User: The target is a PAAR domain-containing protein from Burkholderiaceae.

Target sequence: MTGIYYAAVEDDPLTSGKGSRVFAYKQAGTIKGDDGKYRRLAFIGDEAYCPACNSTGTITYGAGVSDRKRMIDFVNGGRRQAVGGDIVLCKCDAPPRIIAVYGRKWMIHDRGEEKPASVAIAPAEGLTYDEQFTLTDAAGSALADTWYTVRLPSGELLHGVTDSSGKTARYATDGAHRLALYLGHRET

Starting minibinder: GRVRVYYDGKEVDSLSADDFLGILLRIEDDEEDGNLYATVYLMRKDGTYKETRVKVESADIPFEYEID

This is the structural model for those sequences.
């Protein structure tokens, strides 16, 4: 995926409306906003308040930025940077996404080079079956535009982005072997 | 005191501990030379940072830090 992605920071809103905001529980860095306020960088595993369902949800992968391009919080256990477009797993049927407002001075330029695994390279020639997954949250809502990782029986990792219905690419199989599916652009 | 960051036992950057807020890393390939690099960000309390680019071998990254 090609694009520019912006850091998520505390007090960033969500797509779920007025009164939403991102929390950043551990210091790993701040961005000074145009208003002179310092706001903590947010990471995967931090939380955000969603007013639509009046709940606090966990920030997880949603944006199409390569996981490798996300900053790693070395001091606090290797947490990956959150960015605009990442998903908040609150109680809503359709999870909201972070709107990057206050941290836009810090950006990721993902050069848009096709990732080897995003091509969905068939694991073996001559296979007669394929599998396609639908990614959903705990409430059953589709996770659209969401990076995922498929582990082949060989142990190789392939990456892709779900479509508007939350569906992965189709992956060729021999029918006898299971594919493992993970949220996010995992490298292990 | 100072916060010092090491790669493979060698100091790659440092910052006054009074200014220090955090250490961020980003790993990426350099298309031109084919090598893997880590960018090390020493984050300051005032929202600024130092950055240093370090050639690395793989995901087995022996970075360490200390605060003295």
């Amino acid at each position: 995926m090609t694009g520019i992605y912006y850091a998520a920071v505390e007090d960033d809103p969500l797509t779920s409306g007025k009164g939403s905001r991102v929390f950043a529980y551990k210091q790993a860095g701040t961005i000074k906003g145009d208003d002179g306020k310092y706001r903590r960088l947010a990471f995967i595993g931090d939380e955000a308040y969603c007013p639509a369902c009046n709940s606090t949800g966990t920030i997880t992968y949603g944006a199409g930025v390569s996981d490798r391009k996300r900053m790693i919080d070395f001091v606090n256990g290797g947490r990956r940077q959150a960015v605009g477009g990442d998903i908040v797993l609150c109680k809503c049927d359709a999870p909201p996404r972070i709107i990057a407002v206050y941290g836009r001075k810090w950006m990721i330029h993902d050069r848009g080079e096709e990732k080897p695994a995003s091509v969905a390279i068939a694991p073996a020639e001559g296979l007669t079956y394929d599998e396609q997954f639908t990614l959903t949250d705990a409430a059953g809502s589709a996770l659209a535009d969401t990076w995922y990782t498929v582990r082949l029986p060989s142990g190789e990792l392939l990456h892709g982005v779900t479509d508007s219905s939350g569906k992965t690419a189709r992956y060729a199989t021999d029918g006898a072997h299971r594919l493992a599916l993970y949220l996010g652009h995992r490298e292990t | 005191g100072r916060v010092r960051v090491y790669y493979d036992g060698k100091e790659v950057d440092s910052l006054s501990a009074d200014d220090f807020l955090g250490i961020l890393l980003r790993i990426e390939d350099d298309e031109e030379d084919g090598n893997l690099y880590a960018t090390v960000y020493l984050m300051r309390k005032d929202g600024t940072y130092k950055e240093t680019r370090v050639k690395v071998e793989s995901a087995d990254i022996p970075f360490e830090y200390e605060i003295d």

All structures and outcomes here are computed predictions, untested by experiment.

How does the first design, with binder substitution Y65I, fare?

Reply: It is strongly disfavored by the calculation, so the starting design remains the current lead. Y65, on binder strand 6, rests against target F74 and V75, and the variant has no reliable placement on the target. Isoleucine is also hydrophobic, but it probably lacks the reach and flat ring that suit this patch.

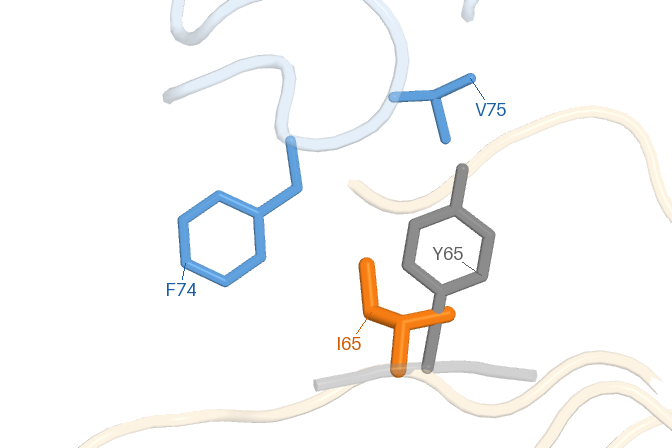
Y65I beside target F74 and V75, with the old side chain in gray, the new one in orange and target residues in blue. In every panel, a dashed line is a polar contact in that particular model; the text goes by what most predictions agree on, which may be fewer bonds.

User: What about M43Y?

Reply: The calculation disfavors it. M43, on binder strand 4, lies against target G29 and W106, and with tyrosine the binding mode becomes uncertain. A flexible methionine may fit this space more easily than a rigid ring can.

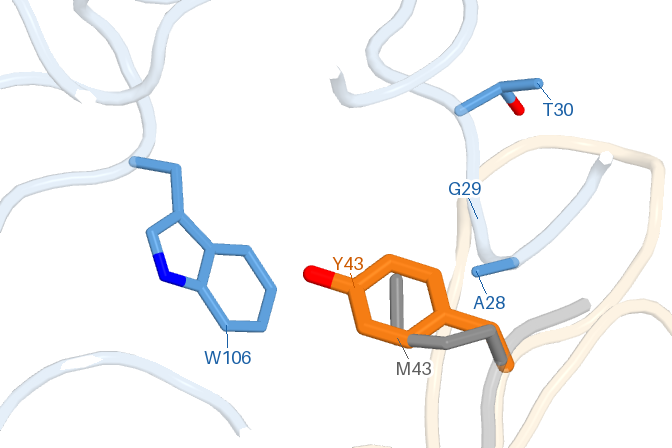
M43Y overlaid on the current lead's pose, near target G29, T30 and W106.

User: What does L24Y+R26M do?

Reply: This design is heavily disfavored. On binder strand 3, L24 contacts target F43, M71 and D73, while R26 lies along target K69 and M71. The variant cannot be placed with confidence. Tyrosine may crowd the leucine's site, and methionine gives up arginine's polar tip, but their effects cannot be separated.

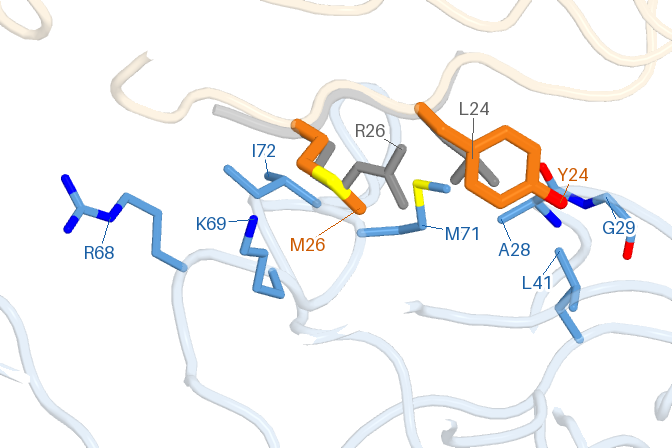
L24Y+R26M overlaid on the current lead's pose, near target L41, K69 and M71.

User: And G22M?

Reply: It too is strongly disfavored. G22, on binder strand 3, only grazes target A28, and no dependable complex emerges with methionine. Glycine has no side chain, so its value may lie in letting the strand approach the target closely.

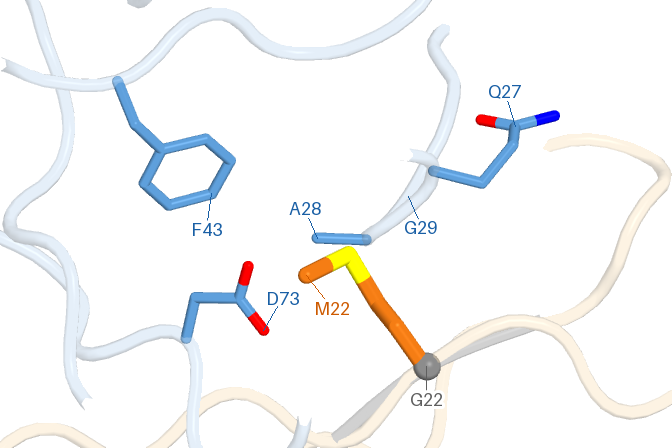
G22M overlaid on the current lead's pose, near target A28, F43 and D73.

User: How does L25V compare?

Reply: The calculation is about indifferent, and the current lead keeps leucine. Either residue, on binder strand 3, makes a backbone hydrogen bond with target I72 and leans on target F74. The smaller valine preserves both interactions, which probably explains the tie.

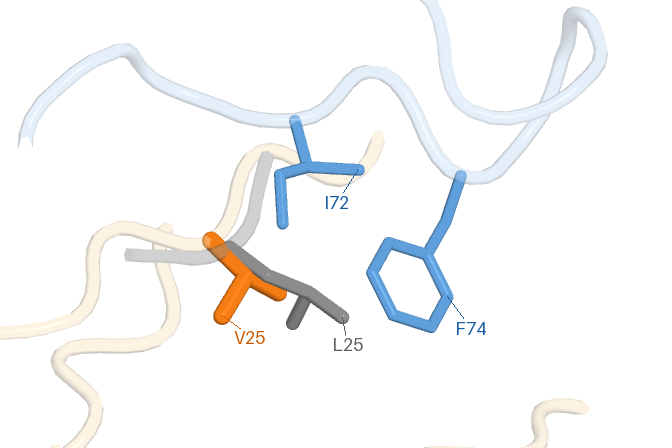
L25V beside target I72 and F74.

User: What happens with L21W+G22I?

Reply: The pair is disfavored by a wide margin. L21, on binder strand 3, sits against the target loop at Q27, G29 and T30, with G22 just brushing target A28. The variant's position is too uncertain to assign new contacts. Crowding at 22 would agree with G22M, although the bulky tryptophan could also be responsible.

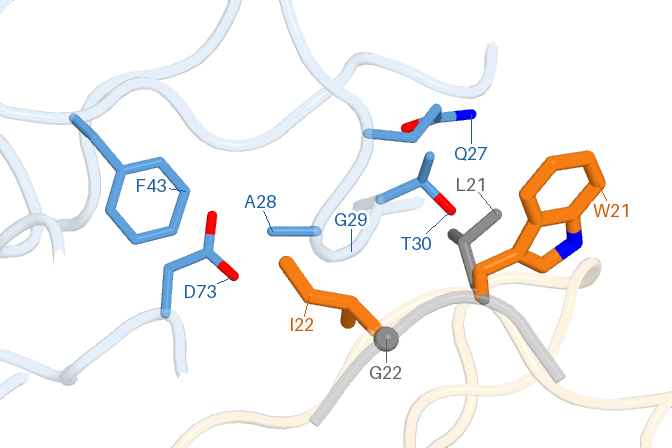
L21W+G22I overlaid on the current lead's pose, near target Q27, A28, G29 and T30.

User: And I23L+L24V?

Reply: The calculation strongly disfavors it. Binder I23 pairs its backbone with target F74 and nestles against F74 and V75, while binder L24 reaches target F43, M71 and D73. Although both replacements stay hydrophobic, no convincing arrangement is predicted. Side-chain shape seems to matter at one or both positions.

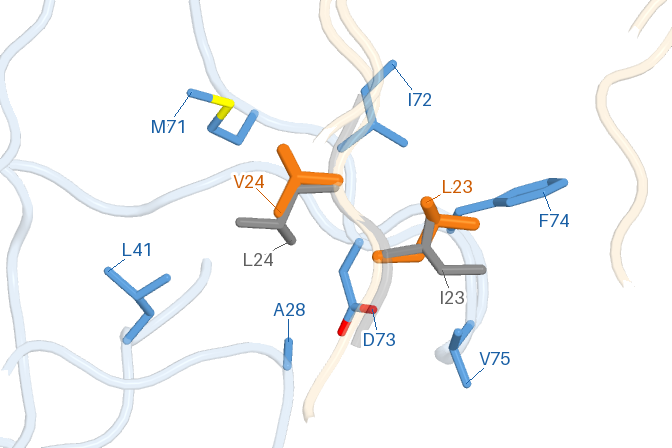
I23L+L24V overlaid on the current lead's pose, near target M71, D73, F74 and V75.

User: What does L21Q do?

Reply: It is favored and becomes the current lead. Leucine simply rests against target Q27, G29 and T30. Glutamine still touches Q27 and G29, and adds hydrogen bonds to both the backbone and side chain of T30. Its amide likely suits this polar edge because it can pair with groups that leucine only covers.

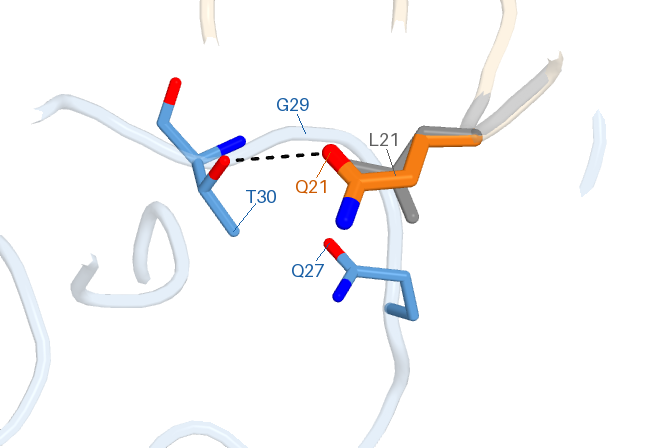
L21Q near target Q27, G29 and T30, with the previous binder overlaid on the new pose.

User: With Q21 in place, how does D29F+E31W fare?

Reply: It is heavily disfavored. Binder D29, on strand 3, forms a salt bridge with target R68 and touches K115, while binder E31, in the following loop, forms one with target R111. The aromatic variant has no trustworthy placement. Losing charge pairing with these arginines is a plausible cause, though neither substitution is tested alone.

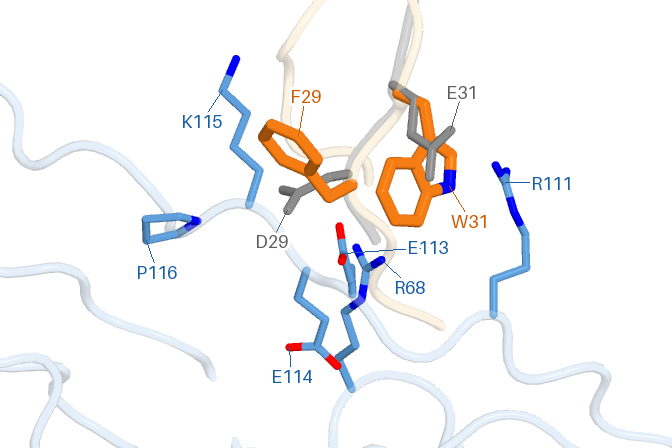
D29F+E31W overlaid on the current lead's pose, near target R68, R111 and K115.

User: What about G47D?

Reply: It comes out roughly level and is not carried forward. G47, on binder strand 5, makes only glancing contact with target T30 and Y38. Aspartate reaches target I31, K32 and Y38, hydrogen-bonds to the K32 backbone and forms a salt bridge with K105. These added contacts do not explain the lack of gain; the cost of stripping water from a charged group may offset them.

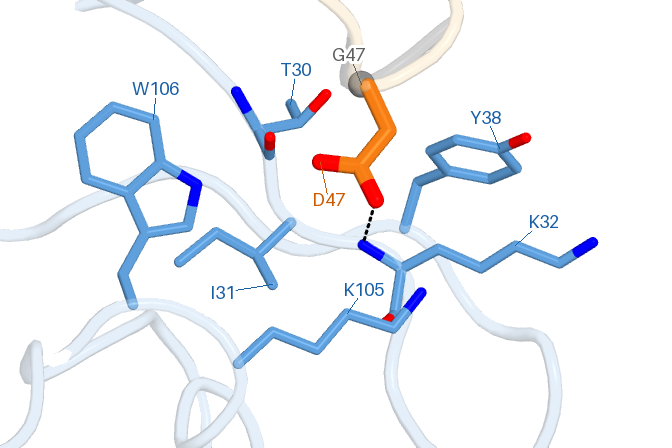
G47D among target I31, K32, Y38 and K105.

User: How does G22M fare now that the binder carries Q21?

Reply: Once more the calculation strongly disfavors it. Glycine's light touch on target A28 again gives way to an uncertain complex. Seeing this with either leucine or glutamine next door supports the idea that position 22 has little room.

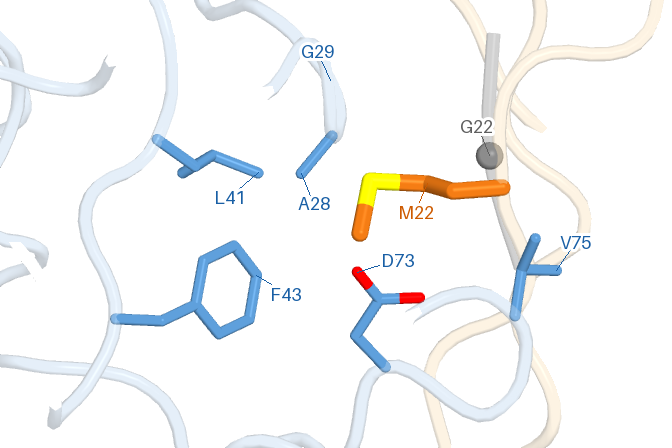
G22M near target A28, L41, F43 and D73.

User: And L25I+V40A?

Reply: This design is strongly favored and becomes the current lead, retaining Q21. Like leucine, I25 bonds to the backbone of target I72 and contacts F74. Position 40, on binder strand 4, has no consistent target contact as either valine or alanine.

The differences appear elsewhere as the binder shifts on the target. Binder R26 gains a hydrogen bond to the backbone of target K69, and binder loop residue I61 meets target F74 while binder F63 leaves it. Altered packing within the binder may permit a better fit, but neither substitution can take the credit alone.

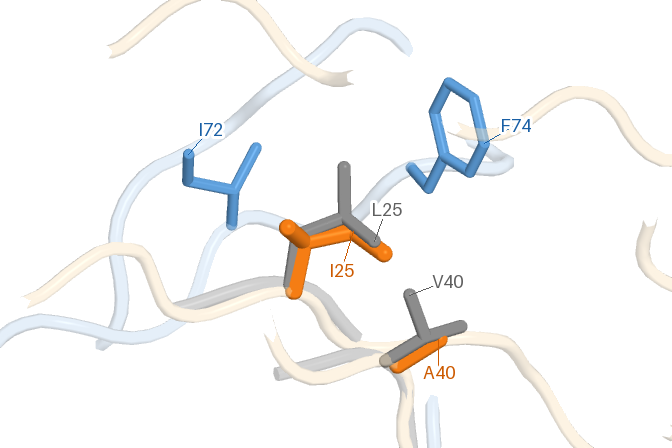
L25I+V40A, shown with target I72 and F74.

User: From there, what does I25M+I61A do?

Reply: It is disfavored by a large margin. M25 keeps the backbone bond and touches both target I72 and F74, but A61 loses isoleucine's hold on those same residues. Binder F63 returns to target F74 and binder L24 reaches target W106, while the bond from R26 to target K69 disappears. Trimming the hydrophobic side chain at 61 is a plausible cause, though methionine may contribute.

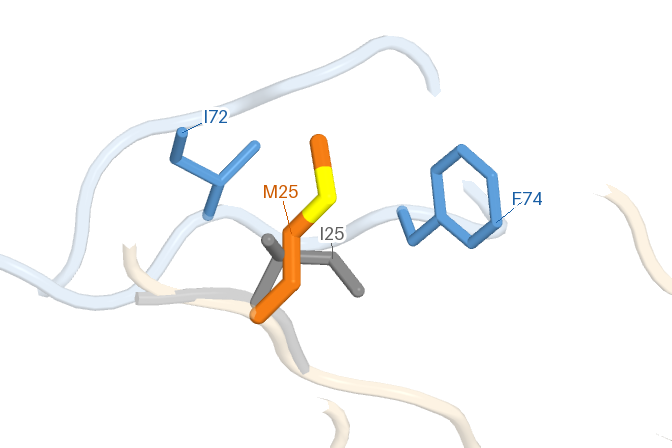
I25M beside target I72 and F74.

User: What about I25L+R26L?

Reply: The calculation heavily disfavors it. In the current lead, I25 engages target I72 and F74, and R26 bonds to the backbone of target K69 while lying against M71. The variant yields no reliable contacts to compare. Leucine at 26 cannot make side-chain hydrogen bonds, and restoring leucine at 25 may also undo the shifted fit.

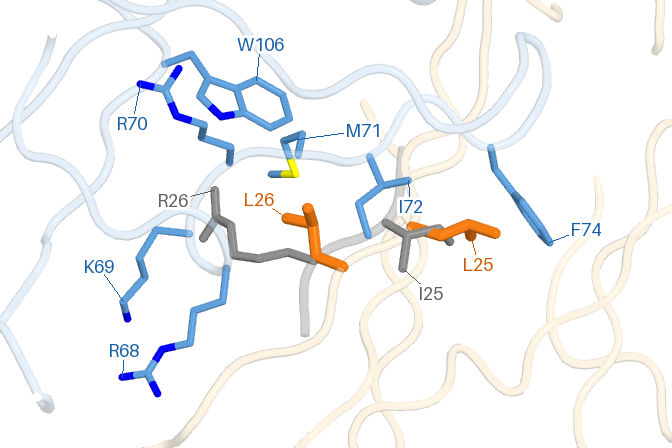
I25L+R26L overlaid on the current lead's pose, near target K69, M71, I72 and F74.

User: And Q21E+I25L?

Reply: This pair is strongly disfavored as well. E21 hydrogen-bonds to target Q27 but loses glutamine's bonds to T30, perhaps because a carboxylate cannot act as a donor. L25 retains its backbone bond but leans on target I72 instead of F74. Binder R26 also loses its bond to target K69, and binder M43 parts from target W106. Either substitution, or both, could account for the decline.

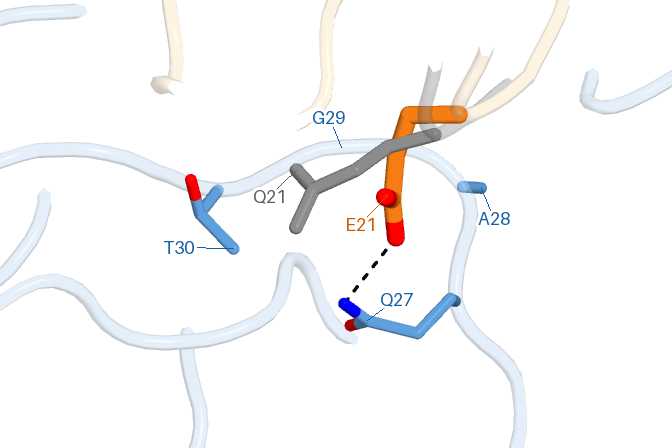
Q21E beside target Q27, A28, G29 and T30.

User: Which design is best overall?

Reply: The one carrying L21Q+L25I+V40A. It is strongly favored over the start, and its interface is predicted with confidence.

Final sequence: GRVRVYYDGKEVDSLSADDFQGILIRIEDDEEDGNLYATAYLMRKDGTYKETRVKVESADIPFEYEID

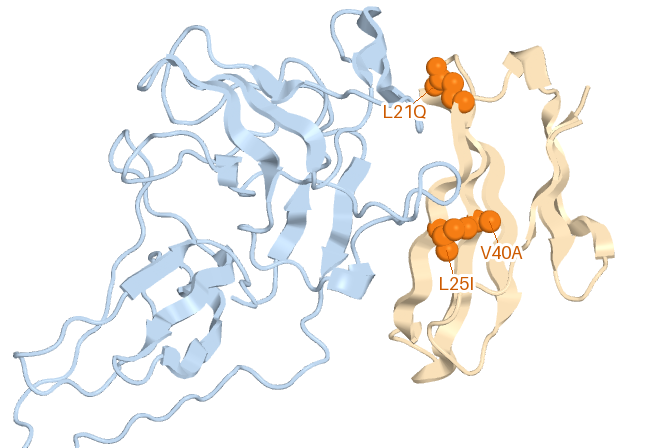
The final complex, with the target in pale blue, the binder in pale orange and the side chains changed by L21Q+L25I+V40A as orange spheres.

User: What does this target want from a binder?

Reply: The predictions favor a strand that pairs its backbone with target I72 and F74, through binder positions 25 and 23, surrounded by well-fitted hydrophobic side chains. Binder I23, I25, I61 and aromatic Y65 gather around target F74. Binder L24 and Y41 cover target M71, while binder M43 and Y49 meet target W106. Isoleucine at 25 is favored together with alanine at 40.

At the edges, the favored design is polar. It offers glutamine at 21 for target T30, arginine at 26 for the backbone of target K69, and acidic residues at 28, 29 and 31 facing target K69, R68 and R111.

The predictions argue against bulk at binder position 22, tyrosine at 43 and isoleucine at 65. With less certainty about each position, because the substitutions come in pairs, they also disfavor reshaping 23 and 24, replacing R26 with a hydrophobic residue, trimming I61, placing a negative charge at 21, or exchanging the acids at 29 and 31 for aromatics.